# Mutating a minibinder against a Chitinophaga TonB domain

Target, the C-terminal domain of Chitinophaga TonB protein: MWIMESRNLAYPLTMKSLLTACLLLLGIQMGAFCQSGCATYYNFTEVPPKYPGEEMGIMKHAQDKILPLVSAFYKNVDLDPGNWITSLWATLYINKRGTVVDVDIPDDRVRGSLRQHLCDEFLKMKGWKPARQDSQPVCATYPYTIRCIRWQD

Starting binder: MRKYYMNVFDTPKAILMQLTVEDEDGNETTYYVSTDPDYDGYGAEYRREDDADVFVTYLKDEDGNDIEITVYLYDDGSYDVEE

Computed backbone of the complex, before any changes:
Amino acid sequence: MWIMESRNLAYPLTMKSLLTACLLLLGIQMGAFCQSGCATYYNFTEVPPKYPGEEMGIMKHAQDKILPLVSAFYKNVDLDPGNWITSLWATLYINKRGTVVDVDIPDDRVRGSLRQHLCDEFLKMKGWKPARQDSQPVCATYPYTIRCIRWQD
Amino acid sequence: MRKYYMNVFDTPKAILMQLTVEDEDGNETTYYVSTDPDYDGYGAEYRREDDADVFVTYLKDEDGNDIEITVYLYDDGSYDVEE
Repeated sequence: MWIMESRNLAYPLTMKSLLTACLLLLGIQMGAFCQSGCATYYNFTEVPPKYPGEEMGIMKHAQDKILPLVSAFYKNVDLDPGNWITSLWATLYINKRGTVVDVDIPDDRVRGSLRQHLCDEFLKMKGWKPARQDSQPVCATYPYTIRCIRWQD
Repeated sequence: MRKYYMNVFDTPKAILMQLTVEDEDGNETTYYVSTDPDYDGYGAEYRREDDADVFVTYLKDEDGNDIEITVYLYDDGSYDVEE
């Protein structure tokens, strides 16, 4: 079943009211409220989304940002290392401009502040080239997967 | 006997492995292995078996000798390495 069509973020019905309510903030944030813009996301494209350094860049991001965040969380809650996750499966939603606009992590063991911090880290990623289909940039998913994770003592 | 540890990164283009080899004295060496034929580091040949992804790679030990290893990544999250 293809279910990615529901990735439309709900635009506030009161876009005008939202704009009006933000007048005290000098309207500086007007550009931020239209970030997603995608009705649907491709799961497979002729050219997938590309991160700087491609697969090596993904591995470096995982090593520098993702894995240390997870290990720090488990150490902070004093979870026995035998019970730490050994894989991480994330779906990144990347728009036509190469912005990561949403993240899905389906693993029930990844929840609460761990999930929030991981999602924030993915949303911070910069430099993505968008996917292309028929030579046009399209919104697409990117499977960000780490498995067989070795945790350091 | 050598011990092997890995982190495996699945991407649309290739599968990368951060492969750590611990020798009998406890010394660790880390190799970065990719299934991308254009990768200029350590390469791996990939095949799919019914319950596992299987990778064959050739590493250089500290003395420069070739070590052929086969990595089996099972669907249940476990793995085996054969020399």

All structures and outcomes here are computed predictions; no affinity has been measured.

## Glutamate 28 to valine

The starting binder serves as the template, the best design so far. Its Glu28 forms a salt bridge with target Arg150. How does valine compare?

Prediction: Binding is predicted to weaken. Val28 has no steady target contact. Binder Tyr79 now rests against Arg150, but apparently cannot make up for the lost charge pair.

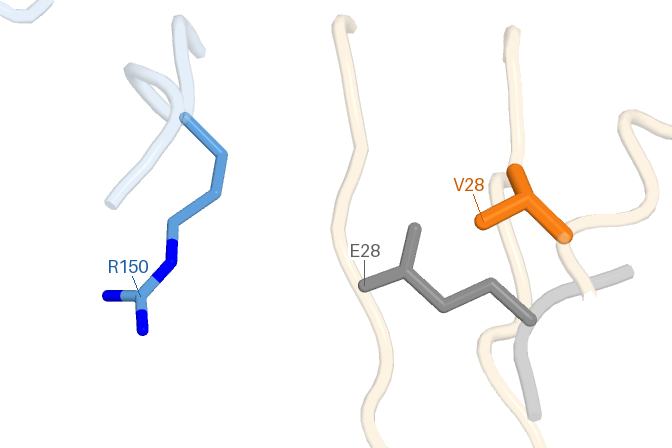
Glutamate 28 to valine near Arg150, with the old side chain gray, the new one orange and the target blue. The close-ups each come from a single predicted structure, whose polar contacts are dashed; the text follows the consensus of the predictions, so the two can differ.

## Methionine 6 to valine

Binder Met6 only grazes target Cys148, Ile149 and Arg150. What does valine do here?

Prediction: Predicted affinity is lower. Val6 grazes the same residues, so the contacts offer no explanation.

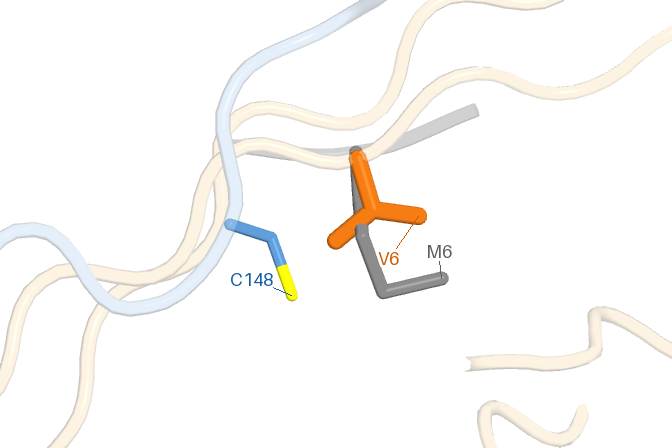
Methionine 6 to valine, with target Cys148.

## Alanine 14 to valine

Binder Ala14 lightly brushes target Glu55. What follows from enlarging it to valine?

Prediction: The mutation is expected to hurt. Val14 packs against Glu55, and binder Asp36 no longer sits near that like charge. Both changes look favorable, leaving the result unexplained.

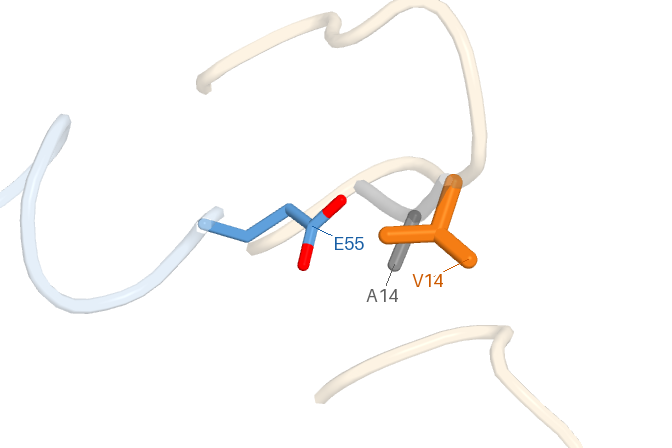
Alanine 14 to valine, with target Glu55.

## Glutamate 28 to proline

The template still pairs Glu28 with target Arg150. How does a candidate with proline fare?

Prediction: Predicted binding is reduced. Like valine, proline makes no lasting target contact, suggesting that the missing salt bridge is their shared cost.

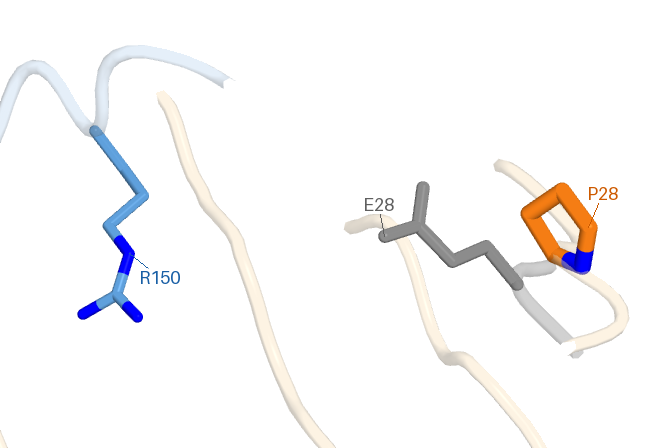
Glutamate 28 to proline, with target Arg150.

## Proline 12 to threonine

Binder Pro12 lies in a loop, against target Tyr142 and Pro143. What happens with threonine?

Prediction: Predicted affinity is far lower. Thr12 keeps both contacts and adds target Pro48. Proline's rigid ring may hold the loop in shape, something extra contact cannot replace.

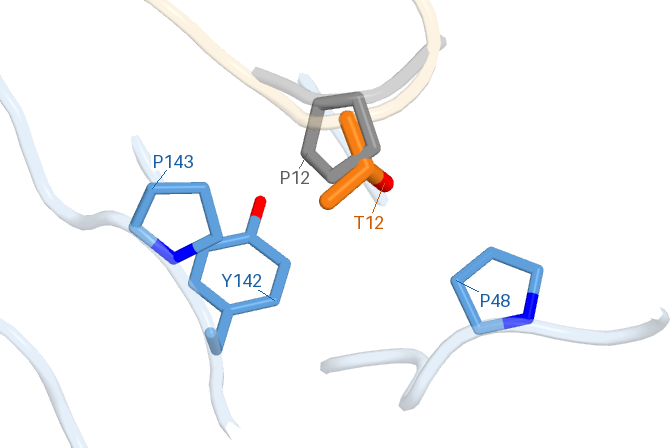
Proline 12 to threonine, with target Pro48, Tyr142 and Pro143.

## Aspartate 10 to glutamine

Asp10, on the binder's first strand, packs against target Thr145, hydrogen-bonds to it backbone to backbone, and forms a salt bridge with target Arg147. How does glutamine compare?

Prediction: Predicted binding is improved, and this candidate becomes the template. Gln10 keeps the Thr145 contacts while lying against Arg147 and hydrogen-bonding to it. The longer, neutral side chain probably fits better here. Binder Leu73 also gains contact with Arg147, and binder Val8 adds a backbone hydrogen bond to target Cys148.

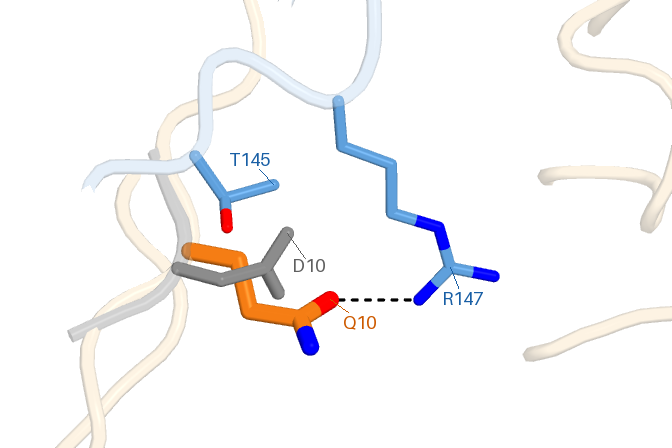
Aspartate 10 to glutamine, with target Thr145 and Arg147.

## Leucine 73 to isoleucine

Leu73, on the binder's sixth strand, now rests on target Arg147. What does its isomer, isoleucine, do?

Prediction: The swap is expected to hurt. Ile73 also rests on Arg147, so the contacts do not reveal why.

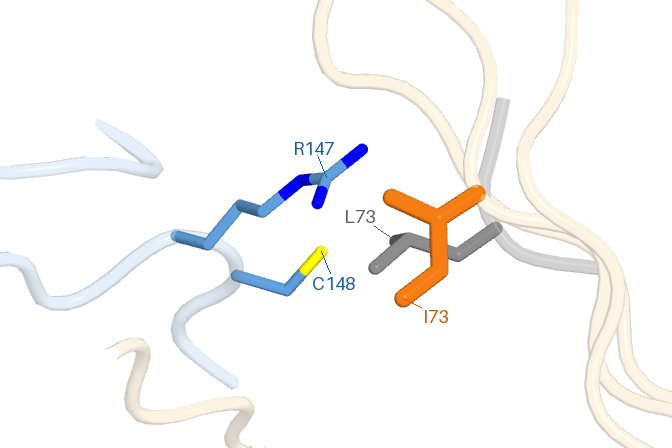
Leucine 73 to isoleucine, with target Arg147 and Cys148.

## Leucine 16 to lysine

Leu16, on the binder's second strand, sits against Glu55, Met56 and Met59 of a target helix. How does lysine fare?

Prediction: Predicted binding is sharply reduced, and no reliable bound structure emerges. Although Glu55 offers an opposite charge, the two methionines probably need a nonpolar partner.

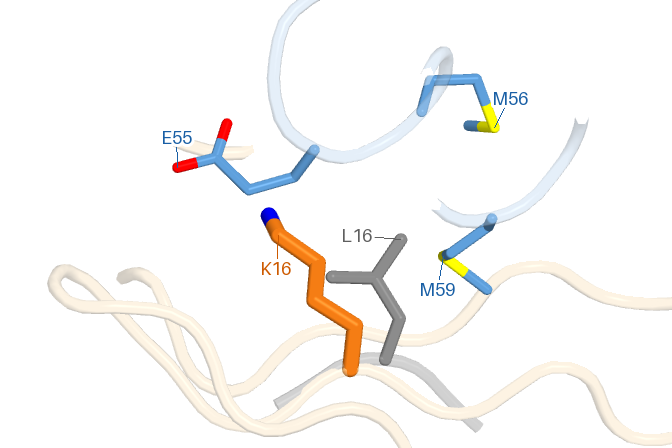
Leucine 16 to lysine, with target Glu55, Met56 and Met59.

## Isoleucine 15 to threonine

Binder Ile15 makes only glancing contact with target Arg147. What is the effect of threonine?

Prediction: The mutation is predicted to strengthen binding and joins Gln10 in the template. Thr15 has no steady target contact, so the benefit is probably indirect. Binder Met6, Pro12 and Ala14 now pack against target Cys148, Pro48 and Glu55, respectively. Binder Arg48 no longer lies near the like charge of Arg147, though Val8 loses its backbone bond to Cys148.

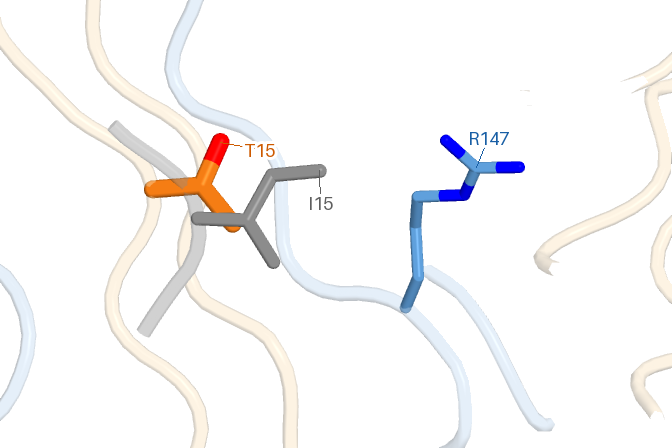
Isoleucine 15 to threonine, with target Arg147.

## Valine 8 to serine

Binder Val8 packs against target Arg147 and Cys148 and shares a backbone hydrogen bond with Arg147. What happens with serine?

Prediction: Predicted affinity falls steeply. Ser8 makes backbone bonds to both residues but loses the packing, and binder Gln10 lets go of Arg147. Valine's nonpolar bulk seems to matter more than another backbone bond.

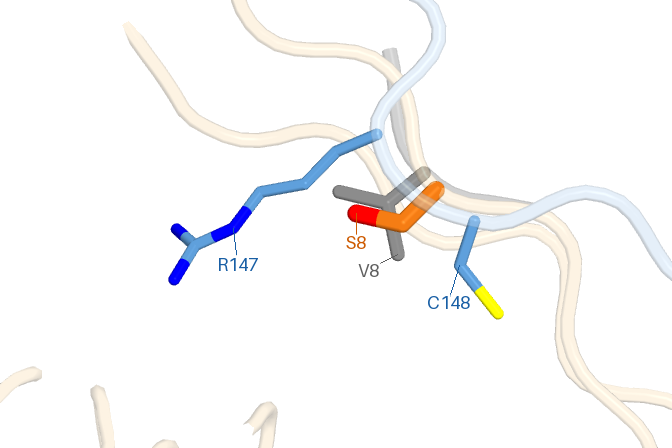
Valine 8 to serine, with target Arg147 and Cys148.

## Tyrosine 46 to proline

Tyr46, on the binder's fourth strand, has no steady target contact. What does proline do there?

Prediction: Predicted binding is essentially unchanged, and the template keeps tyrosine. Pro46 is also clear of the target, which probably explains the tolerance.

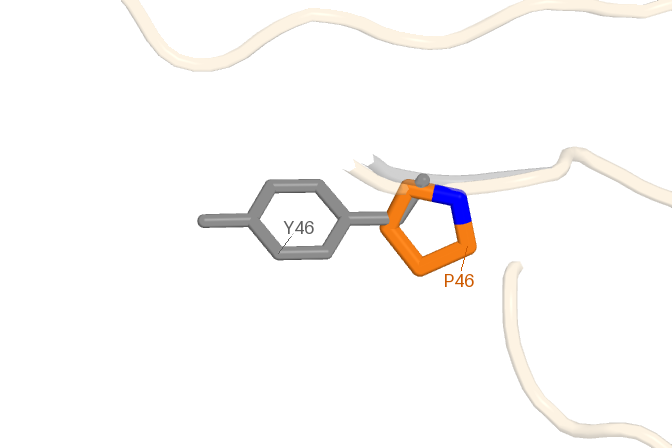
Tyrosine 46 to proline, with no target residue close enough to draw.

## Glutamine 10 to glutamate

Binder Gln10 packs against target Thr145 and Arg147 and hydrogen-bonds to both. How does glutamate, similarly shaped but charged, compare?

Prediction: Predicted affinity is lower. Glu10 keeps the packing and forms a salt bridge with Arg147, but binder Thr11 and Pro12 lose contact with target Ile58 and Pro48. Both acids trail glutamine, suggesting that neutrality matters here, not just length.

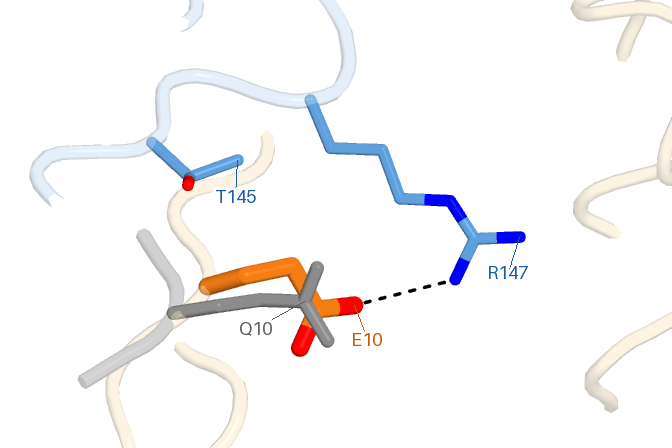
Glutamine 10 to glutamate, with target Thr145 and Arg147.

## Leucine 73 to asparagine

In the current template, Leu73 packs against target Arg147 and hydrogen-bonds to it through the binder's backbone. How does asparagine fare?

Prediction: It is expected to hurt badly. The binder shifts on the target, and Asn73 touches Cys148 instead of Arg147. A small polar amide probably covers the arginine's hydrocarbon stem poorly.

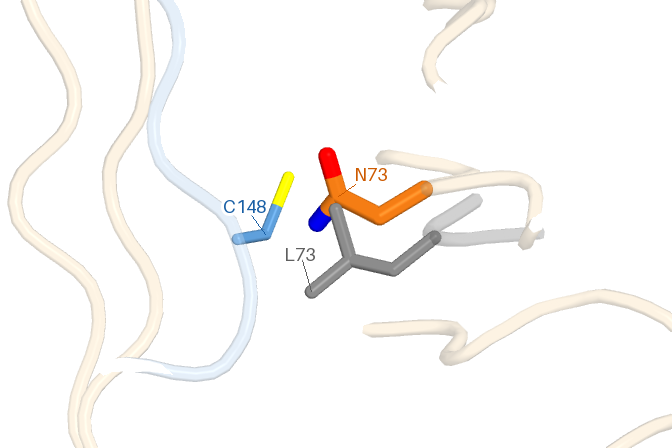
Leucine 73 to asparagine, with target Cys148 and the old binder overlaid on the new pose.

## Lysine 13 to methionine

Lys13, in a binder loop, lies against target Glu54 and forms a salt bridge with it. What follows from methionine?

Prediction: Predicted binding stays about level, and the template retains lysine. Met13 packs against target Pro48 instead, perhaps offsetting the lost charge pair.

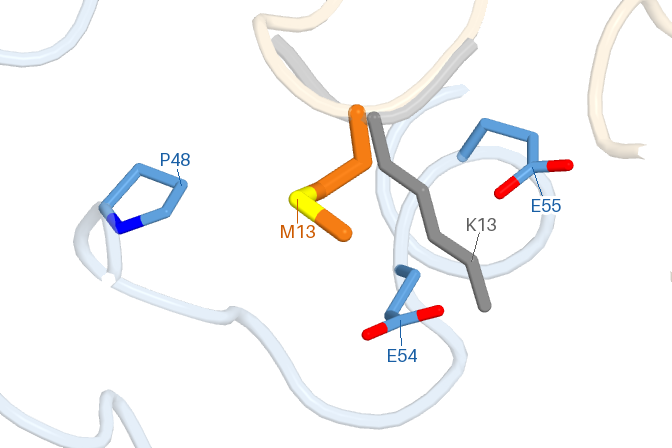
Lysine 13 to methionine, with target Pro48, Glu54 and Glu55.

## Leucine 73 to isoleucine, alongside Thr15

Binder Leu73 still contacts target Arg147 through packing and a backbone hydrogen bond. What does isoleucine do now that the template carries Thr15?

Prediction: This time predicted affinity is higher, and Ile73 enters the template. It gives up the hydrogen bond but packs against both Arg147 and Cys148. The earlier isoleucine candidate differs only at position 15, so Thr15 may allow this broader fit.

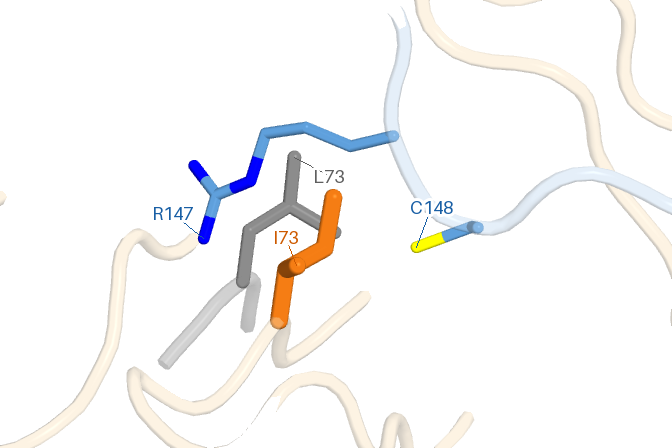
Leucine 73 to isoleucine in the Thr15 template, with target Arg147 and Cys148.

## Methionine 6 to isoleucine

Binder Met6 now packs against target Cys148. How does isoleucine compare?

Prediction: Binding is predicted to weaken greatly. Ile6 loses Cys148 and merely brushes target Arg150, while binder Thr11 and Pro12 lose target Ile58 and Pro48. Like valine, isoleucine branches near the backbone and may lack methionine's flexible reach.

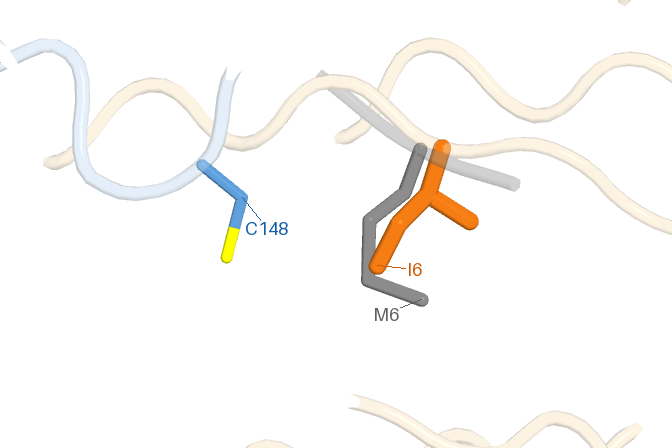
Methionine 6 to isoleucine, with target Cys148.

## Valine 8 to tyrosine

Binder Val8 retains its packing against target Arg147 and Cys148 and its backbone bond to Arg147. What happens with tyrosine?

Prediction: Predicted binding is greatly reduced, and the model cannot place the binder with confidence. The ring is probably too large for a site where serine seems too small and polar.

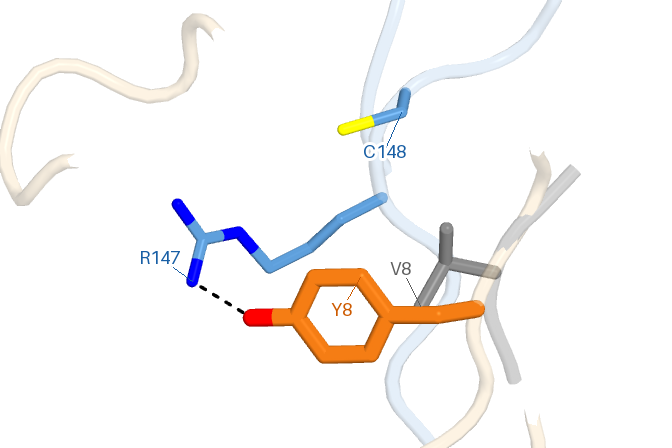
Valine 8 to tyrosine, with target Arg147 and Cys148.

## What this target wants from a binder

The best design carries aspartate 10 to glutamine, isoleucine 15 to threonine and leucine 73 to isoleucine. Its interface is confidently modelled, and its predicted binding is far better than the starting binder's.

Final binder: MRKYYMNVFQTPKATLMQLTVEDEDGNETTYYVSTDPDYDGYGAEYRREDDADVFVTYLKDEDGNDIEITVYIYDDGSYDVEE

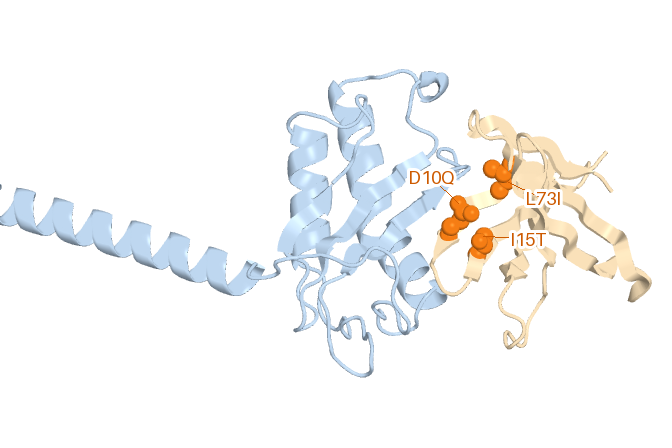
The final complex, with the target pale blue, the binder pale orange and the mutated side chains as orange spheres.

The predictions favor a binder strand paired backbone to backbone with target Thr145 and Arg147. Along it, they favor flexible methionine at 6, compact nonpolar valine at 8 and neutral glutamine at 10, with rigid proline at 12 in the following loop. Binder Ile73 covers target Arg147 and Cys148, but is preferred to leucine only alongside Thr15.

Against the target's helical face, the predictions favor nonpolar Leu16. Binder Phe9 and Tyr32 also pack against target Met59, though neither is tested. An acid at binder position 28 suits target Arg150, whereas the salt bridge from binder Lys13 appears replaceable.

The predictions discourage valine or isoleucine at binder position 6, serine or tyrosine at 8, acids at 10, threonine at 12, valine at 14, lysine at 16 and asparagine at 73. An added contact or salt bridge does not by itself mean higher predicted affinity.